The target is a TlpA family protein disulfide reductase from Streptomyces, and the sequence shown may be one domain of it.

Target sequence: MKEGERPPAPDFSGTTLEGRTVHLSDYRGEVVVVNAWASWCGPCRIEAPELKKIQQRWKSRGLQVLGIDHDNNRADALAFQHDHHLGYPSLHDPSGRQALKLPHGLVNPQSLPFTIVVDEDGRIAAAQMGAVTATALRKAVTPLLRAAGKTPAAS

Starting binder, a nanobody numbered sequentially along its chain: QVQLQESGGGLVQAGGSLRLSCAASGHTPYIQAYGWFRQAPGKEREFVGAIRLFGSRTSYADSVKDRFTISRDNAKNTVYLEMNNLKPEDTAVYYCAAMQFAFMSDEDPDTYDYWGQGTQVTVSS

The predicted pose of the binder on its target:
């Protein structure tokens, strides 16, 4: 892989915690923030409101947050989603198989949380291990959204 | 809030060596990569190299490859740029930069969130 080249993202696919079938490829044309989490993960609790802020700011304006839940027990994940008012869908992935498909060297797929930013063409533009902030997410997604011809809601 | 402070610049003769340091401080939670950039008078800021913290992967501009080395001291939160076989065209103000999200395009200065004030390196013939 060439330095600076955006590798294709795996087509993360499966059933959401609510039972709906979703593929990452369903969001072509949008910037997708893919966030790996689990209910037992302390730093995941810290970052959840930050991800919610980004989803709310860009809802239906070219950005989608897609969670990947690593809980073995779906009920634990649903409780977390409810208790923290997550306003975005999450795939249920108890085996962690989705993250293992990531190109090497981006994140440790065995460590939570991590966040992958996928551009409008389905390519990985950026990654972060550990908890994120809305400020860092906004800076990461804004140039991609501009390249995709999208603008945020007016103040 | 991350503050980056460069040190180690100075005057050196061609063929010589310098080591620059970049000390990171503040309450910033998660820096994922550091970059070094330089700017000569009348020129645009140019990429020198970067280090991605996961896996300690380094990258370098072609003009400095094999002469410059980036390393990190995790305990001191400090990144180094070791510059060897210096040439007059290496004369510039050198800047340390940090990114919270590790963009694939680490050569683009706009992907970096925090910047140091710079340190002057002057290479005489």
């Amino acid at each position: 892989m060439k330095e600076g080249e955006r590798p294709p993202a795996p087509d993360f696919s499966g059933t959401t915690l609510e039972g709906r079938t979703v593929h990452l490829s369903d969001y072509r044309g949008e910037v997708v923030v893919v966030n790996a989490w689990a209910s037992w993960c302390g730093p995941c609790r810290i970052e959840a409101p930050e991800l919610k802020k980004i989803q709310q700011r860009w809802k239906s304006r070219g950005l989608q947050v897609l969670g990947i839940d690593h809980d073995n027990n779906r009920a634990d994940a649903l409780a977390f989603q409810h208790d923290h008012h997550l306003g975005y869908p999450s795939l249920h992935d108890p085996s962690g198989r989705q993250a293992l498909k990531l190109p090497h060297g981006l994140v440790n797929p065995q460590s939570l949380p991590f966040t992958i930013v996928v551009d409008e063409d389905g390519r990985i533009a950026a990654a972060q291990m550990g908890a994120v902030t809305a400020t860092a997410l906004r800076k990461a997604v804004t140039p991609l959204l501009r390249a995709a011809g999208k603008t945020p809601a007016a103040s | 809030q991350v503050q980056l402070q460069e040190s180690g610049g100075g005057l050196v003769q061609a063929g010589g060596s310098l080591r620059l340091s970049c000390a990171a401080s503040g309450h910033t939670p998660y820096i994922q990569a550091y970059g070094w950039f330089r700017q000569a008078p009348g020129k645009e800021r140019e990429f020198v190299g970067a280090i991605r913290l996961f896996g300690s992967r380094t990258s370098y501009a072609d003009s400095v490859k094999d002469r410059f080395t980036i390393s990190r001291d995790n305990a001191k939160n400090t990144v180094y740029l070791e510059m060897n076989n210096l040439k007059p065209e290496d004369t510039a103000v050198y800047y340390c930069a940090a990114m919270q999200f590790a963009f694939m395009s680490d050569e683009d200065p706009d992907t970096y969130d925090y910047w140091g004030q710079g340190t002057q390196v002057t290479v005489s013939s």

Every structure and every binding outcome described here is computed from models of the two proteins together; none has been measured.

## Trial 1: R57->Y and Q100->L

This trial swaps R57->Y in CDR2 and Q100->L in CDR3 of the starting design, the first baseline. The pair is predicted to bind worse, so the baseline stays. Binder R57 has no lasting contact with the target, while Y57 reaches target G105. Q100 rests against A136 on a target helix; L100 loses that and only grazes Q128. Contacts from binder Y30 to A131 and from the backbone of Y112 to K139 also vanish. Leucine cannot hydrogen bond through its side chain, which may suit the polar Q128 poorly.

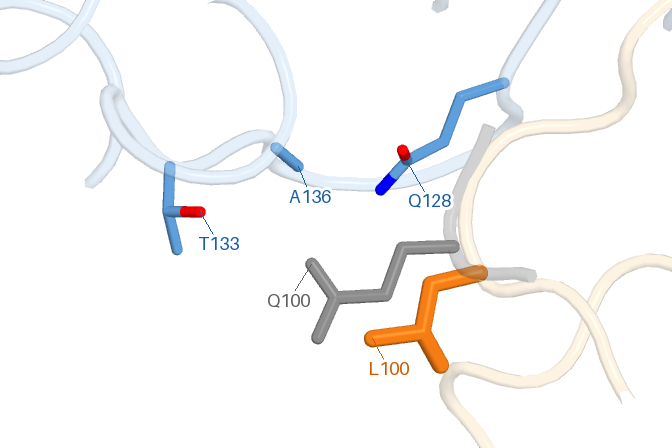
Close-up of Q100->L, with the old side chain in gray, the new one in orange and target residues Q128, T133 and A136 in blue. Throughout, dashed lines are the polar contacts of just the one model drawn; the text follows the consensus of the predictions, so the two can differ.

## Trial 2: Q100->H and F101->W

Two neighbours in CDR3 change together: Q100->H and F101->W. The swaps are predicted to impair binding severely, and the baseline is kept. F101 is the baseline's most deeply engaged side chain, touching target strand residues T115, V117 and A126 to Q128, then V132, A136, L137 and A140. The variant's placement is too uncertain to read new contacts, so the model cannot say which swap is responsible.

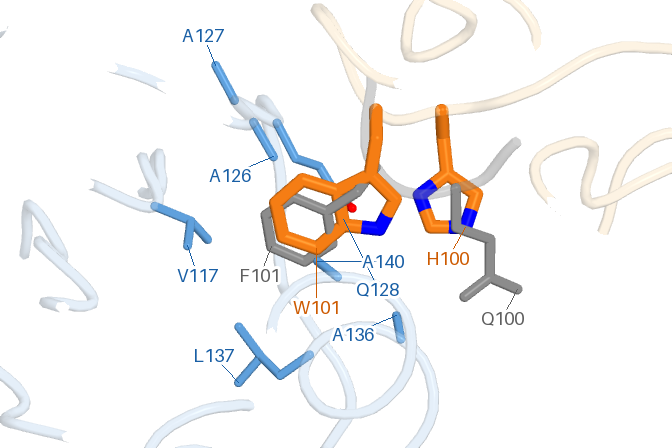
Close-up of F101->W and Q100->H beside target residues V117, A126, A127, Q128, A136, L137 and A140.

## Trial 3: Y30->F, F54->L, A102->S and D106->V

Here Y30->F in CDR1, F54->L in CDR2, and A102->S and D106->V in CDR3 are tried at once. Predicted binding is far worse, and none of the four is carried forward. In the baseline, Y30 touches target A131, F54 covers the loop from G105 to N108 plus M129, and A102 pairs backbone to backbone with A127. D106 makes no lasting contact. The variant has no dependable pose, so the blame cannot be divided among the four.

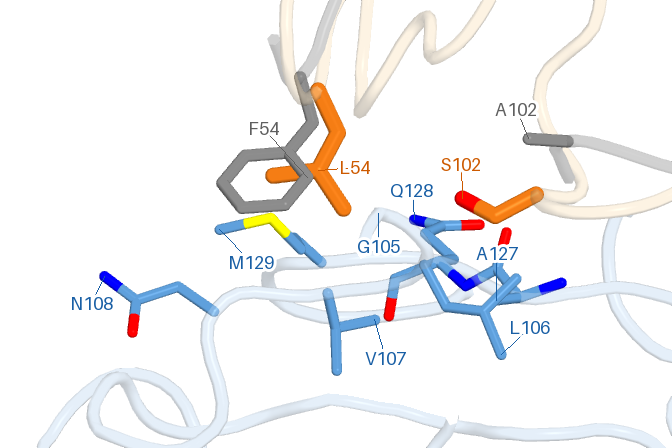
Close-up of F54->L and A102->S laid onto the earlier design's pose, with target residues G105 to N108 and A127 to M129.

## Trial 4: P29->F, Q32->N, F101->W and D106->G

The swaps are P29->F and Q32->N in CDR1, with F101->W and D106->G in CDR3. Predicted binding is about the same, so the baseline does not change. N32 keeps everything Q32 had: contact with target Q128 and a side-chain hydrogen bond to the backbone of M129. W101 keeps all of F101's neighbours and adds a side-chain hydrogen bond to the backbone of A136. Positions 29 and 106 stay clear of the target. Contacts from Y30 to A131 and from Q100 to A136 are lost, which may offset the gain at 101.

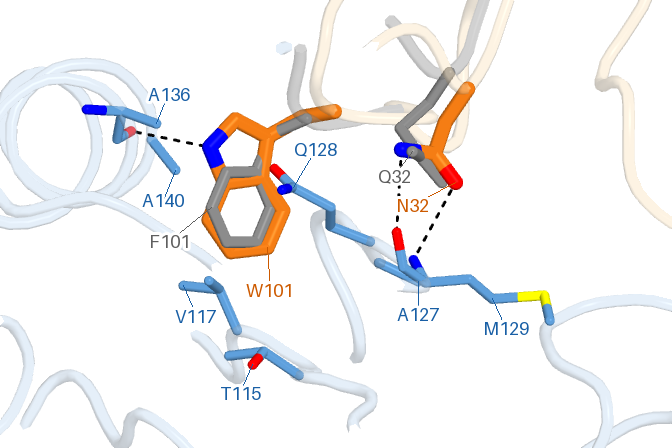
Close-up of F101->W and Q32->N near target residues T115, V117, A127, Q128, M129, A136 and A140.

## Trial 5: Y30->S and P109->E

CDR1 receives Y30->S and CDR3 receives P109->E. The modelled interface deteriorates, and the baseline remains. Y30's ring touches target A131; the much smaller S30 only brushes Q128. E109 gains no contact of its own, but the binder's E107 now sits near target E3, and the Y112 backbone hydrogen bond to K139 is gone. Two negative charges side by side probably do not help, though the smaller residue at 30 could matter as much.

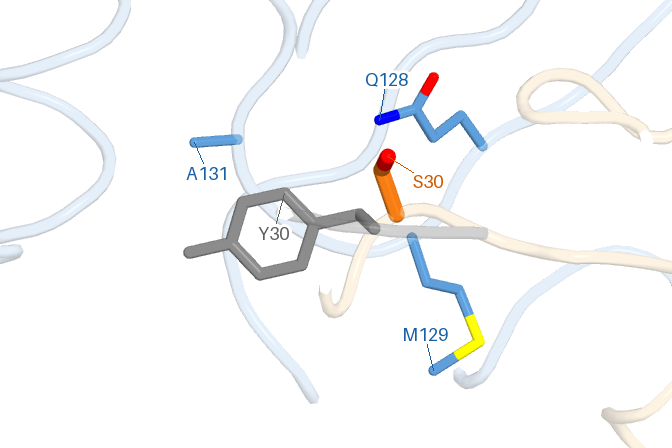
Close-up of Y30->S with target residues Q128, M129 and A131.

## Trial 6: F103->W and D113->N

Both swaps, F103->W and D113->N, lie in CDR3. The pair is predicted to bind worse and is not kept. W103 gains ground, touching target A125 and L144 as well as the A126 and A140 that F103 already met. D113, however, forms a salt bridge with target K139, and N113 merely grazes that lysine. The Y112 backbone hydrogen bond to K139 disappears too. Asparagine carries no charge, so losing the ionic pair is a likely part of the cost.

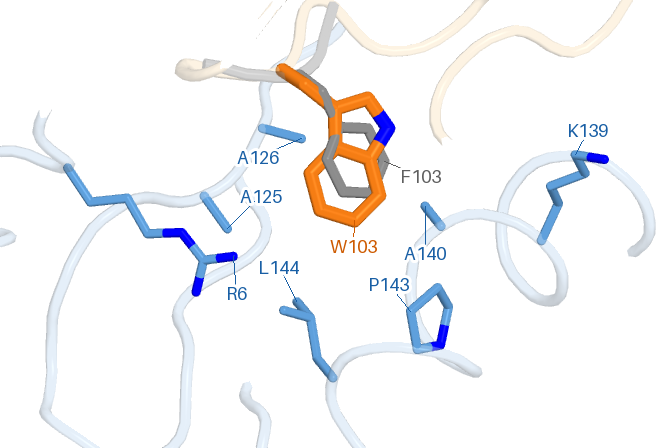
Close-up of F103->W with target residues R6, A125, A126, K139, A140, P143 and L144.

## Trial 7: F54->Y, R57->G, S59->N and F103->Y

Three CDR2 swaps, F54->Y, R57->G and S59->N, are joined by F103->Y in CDR3. Predicted binding falls a long way, and the baseline holds. F54 covers target residues G105 to N108 and M129, F103 sits against A126 and A140, and R57 and S59 make no lasting contact. With no trustworthy pose for the variant, the contacts leave the drop unexplained.

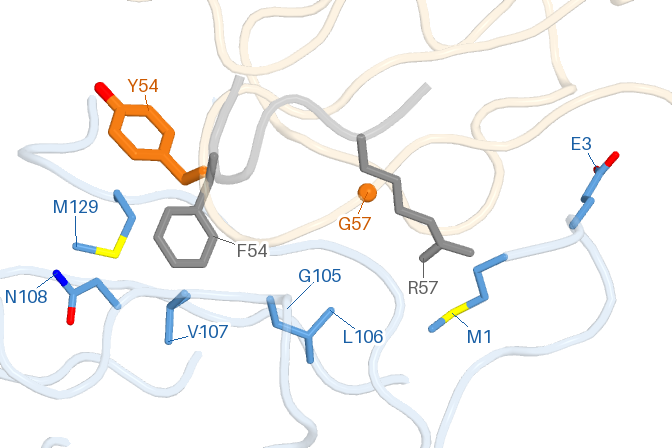
Close-up of F54->Y and R57->G with target residues M1, E3, G105 to N108 and M129.

## Trial 8: T58->Y and S59->Y

Two small polar residues of CDR2 become aromatic: T58->Y and S59->Y. The modelled interface deteriorates, so both are dropped. Neither T58 nor S59 has a lasting target contact. Y58 makes none either, while Y59 lies against target E3. An added contact has not brought better predicted binding, and the contact list does not show why.

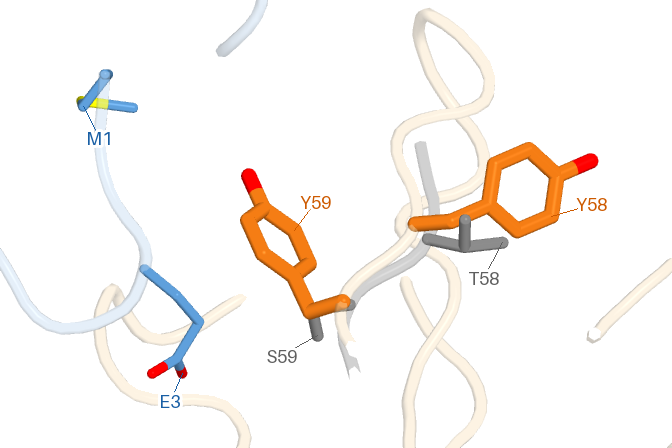
Close-up of S59->Y and T58->Y near target residues M1 and E3.

## Trial 9: A102->V and Y112->D

This trial combines A102->V and Y112->D in CDR3. Binding is predicted to be far worse, and the baseline stays. A102 pairs with target A127 through backbone atoms, and Y112 uses its own backbone to hydrogen bond to K139. The variant cannot be placed reliably, so it is unclear whether either link survives or which swap does the harm.

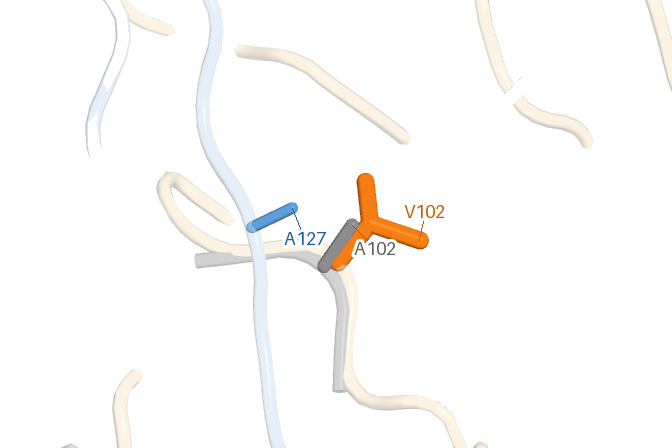
Close-up of A102->V beside target residue A127.

## Trial 10: Y30->L and A102->V

Y30->L in CDR1 is tried with A102->V in CDR3. The pair is predicted to improve binding and becomes the new baseline. L30 gives up Y30's contact with target A131, yet V102 preserves the backbone pairing with A127. Binder Q100 also gains contact and a hydrogen bond with target Q128. That polar match may contribute, but the two swaps are not separated. V102 is at least compatible with a good predicted interface, which shifts some suspicion for the previous trial onto Y112->D.

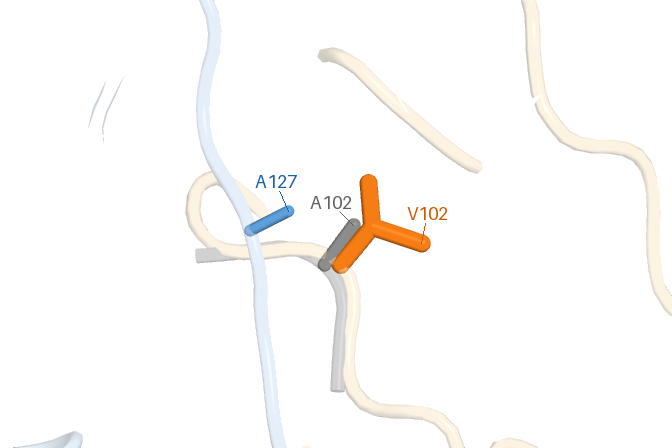
Close-up of A102->V with target residue A127.

## Trial 11: F54->L and D108->R

The new baseline takes F54->L in CDR2 and D108->R in CDR3. The swaps are predicted to impair binding, and neither is kept. L54 still meets target G105, V107 and M129 but loses L106 and N108. R108 gives up D108's slight touch on M1, and Q100 loses its contact and hydrogen bond with Q128. Leucine is smaller than phenylalanine and lacks its flat ring, so it probably covers this loop less fully.

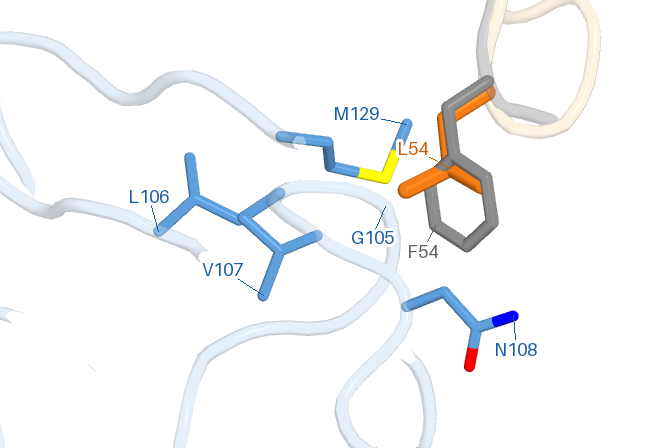
Close-up of F54->L with target residues G105, L106, V107, N108 and M129.

## Trial 12: L30->N, Q32->N, F103->Y and M104->P

Four swaps go in: L30->N and Q32->N in CDR1, F103->Y and M104->P in CDR3. The modelled interface improves, and all four join the baseline. N30 forms a side-chain hydrogen bond to the backbone of target A131, where L30 had no lasting contact. N32 repeats Q32's contacts, and Y103 keeps A126 and A140 while losing M1. P104 trades M104's backbone pairing with A125 for one with G4, and the backbone of D110 now reaches K139. Q100 loses its link to Q128. Asparagine's polarity plausibly helps at 30, but no single swap can claim the gain.

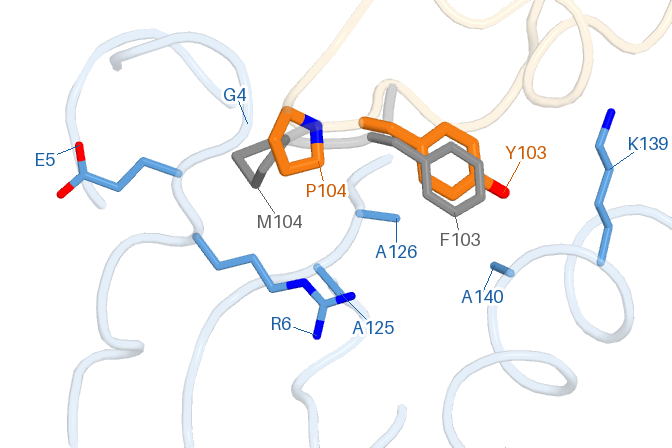
Close-up of M104->P and F103->Y with target residues G4, E5, R6, A125, A126, K139 and A140.

## Trial 13: F101->L and D113->H

Within CDR3, F101->L and D113->H are tried together. Predicted binding is far worse, and the baseline is unchanged. L101 holds on to target A126, A127, Q128 and A136 but drops T115, V117, V132, L137 and A140. H113 loses the salt bridge to K139. A smaller, non-aromatic side chain likely fills this pocket less well, and the lost charge pair may add to the damage.

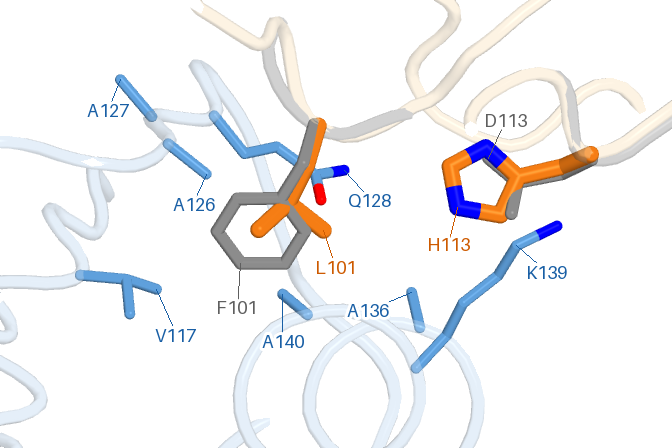
Close-up of F101->L and D113->H with target residues V117, A126, A127, Q128, A136, K139 and A140.

## Trial 14: F101->T, Y103->I, T111->I and Y112->M

All four swaps fall in CDR3: F101->T, Y103->I, T111->I and Y112->M. They are predicted to bind far worse and are discarded. The baseline has F101 buried among its many neighbours, Y103 against target A126 and A140, and Y112's backbone bonded to K139. The variant's pose is unreliable, but threonine is far smaller than phenylalanine, so loss of the large contact at 101 is a reasonable suspect.

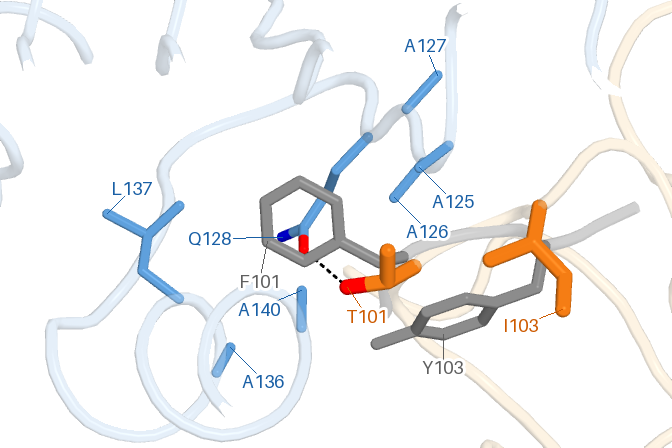
Close-up of F101->T and Y103->I with target residues A125 to Q128, A136, L137 and A140.

## Trial 15: F54->Y, R57->Y, Y103->W and P104->K

CDR2 takes F54->Y and R57->Y, while CDR3 takes Y103->W and P104->K. The set is predicted to bind worse, leaving the baseline in place. Y54 and W103 keep the target neighbours of the residues they replace. Y57 loses R57's faint touch on G105. K104 swaps contact with G4 for M1, stays beside E5 and loses the backbone pairing with G4. Contact between binder S105 and target E3 also goes. These changes do not single out a cause.

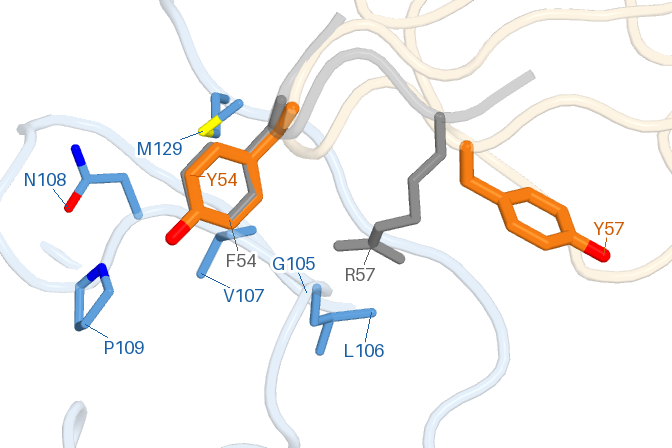
Close-up of F54->Y and R57->Y with target residues G105 to P109 and M129.

## Trial 16: P29->S and T111->D

P29->S in CDR1 is paired with T111->D in CDR3. The pair is predicted to bind better, and both swaps enter the baseline. S29, like P29, only skims the target, near M129 and G130. T111 grazes target K139, whereas D111 hydrogen bonds to it through its backbone. V102 also settles against A127. An acidic side chain near a lysine is favourable in charge, which may help, though the two swaps were not tested apart.

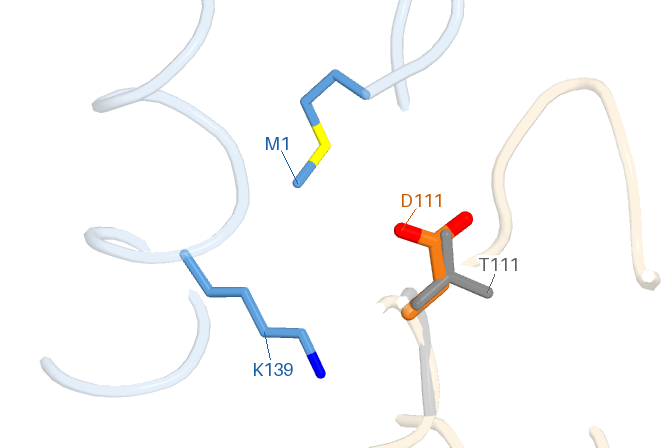
Close-up of T111->D with target residues M1 and K139.

## Trial 17: P104->A and D111->G

The CDR3 swaps are P104->A and D111->G. Predicted binding is about the same, so the baseline stands. P104 now rests on target E5 and R6; A104 moves to G4 and pairs with its backbone. G111 loses D111's backbone hydrogen bond to K139, keeping only a light touch. Binder D106 gains a backbone hydrogen bond to E3 but brings two negative charges together. Gains and losses may roughly cancel.

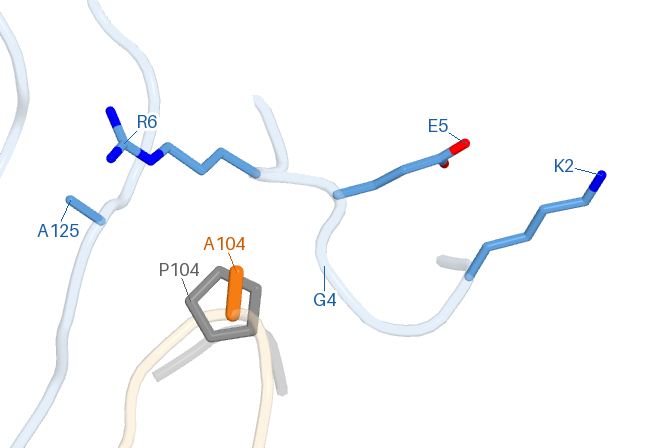
Close-up of P104->A with target residues K2, G4, E5, R6 and A125.

## Trial 18: D111->I and Y112->R

D111->I and Y112->R sit side by side in CDR3. They are predicted to impair binding, and neither is adopted. I111 loses the backbone hydrogen bond to target K139, while R112 retains the one made by Y112. The pair removes a negative charge and adds a positive one near a lysine, a likely source of repulsion.

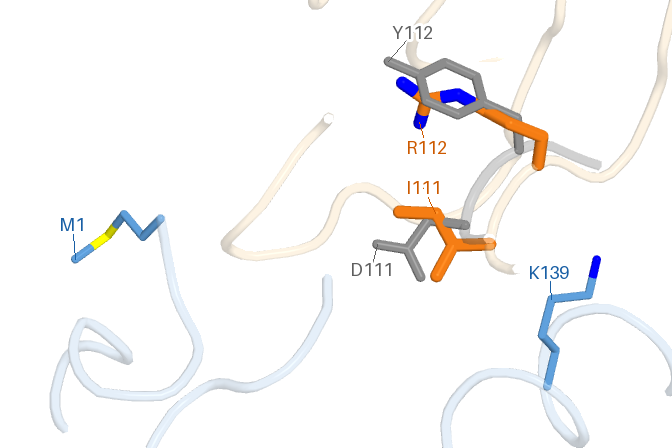
Close-up of Y112->R and D111->I with target residues M1 and K139.

## What this target wants from a binder

The best design overall is the baseline set in trial 16, predicted to bind far better than the start. It carries P29->S, Y30->N, Q32->N, A102->V, F103->Y, M104->P and T111->D.

Final design: QVQLQESGGGLVQAGGSLRLSCAASGHTSNINAYGWFRQAPGKEREFVGAIRLFGSRTSYADSVKDRFTISRDNAKNTVYLEMNNLKPEDTAVYYCAAMQFVYPSDEDPDDYDYWGQGTQVTVSS

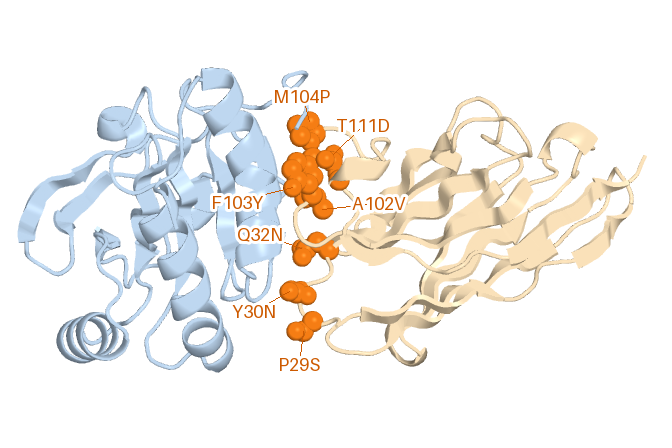
The whole final complex, with the target in pale blue, the binder in pale orange and the side chains that differ from the start as orange spheres.

The predictions favor a large aromatic at 101, set among the target's strand and helix residues. Phenylalanine serves throughout, tryptophan held level in one mix, and leucine and threonine appeared only in steep losses. Position 54 favors phenylalanine over the 105 to 108 loop; leucine and tyrosine never appeared in a winning set, though always with other swaps. At 102, alanine or valine allows backbone pairing with A127.

Around target K139, the predictions favor an acid at 113, since asparagine and histidine both lost the salt bridge in weaker variants. Tyrosine is the safest choice at 112. At 111, aspartate is in the best design, but glycine came out level in one pair, so its value is uncertain; isoleucine appeared only in losing sets.

In CDR1, asparagine suits 30 and 32, where its side chain can bond to the target's backbone. Position 103 accepts phenylalanine or tyrosine, while both sets with tryptophan fell short. Position 104 is more forgiving, with proline and alanine both workable. Best avoided are shrinking the aromatics at 101 and 54, removing the acid at 113, and adding bulk at 58 and 59 merely to gain a contact.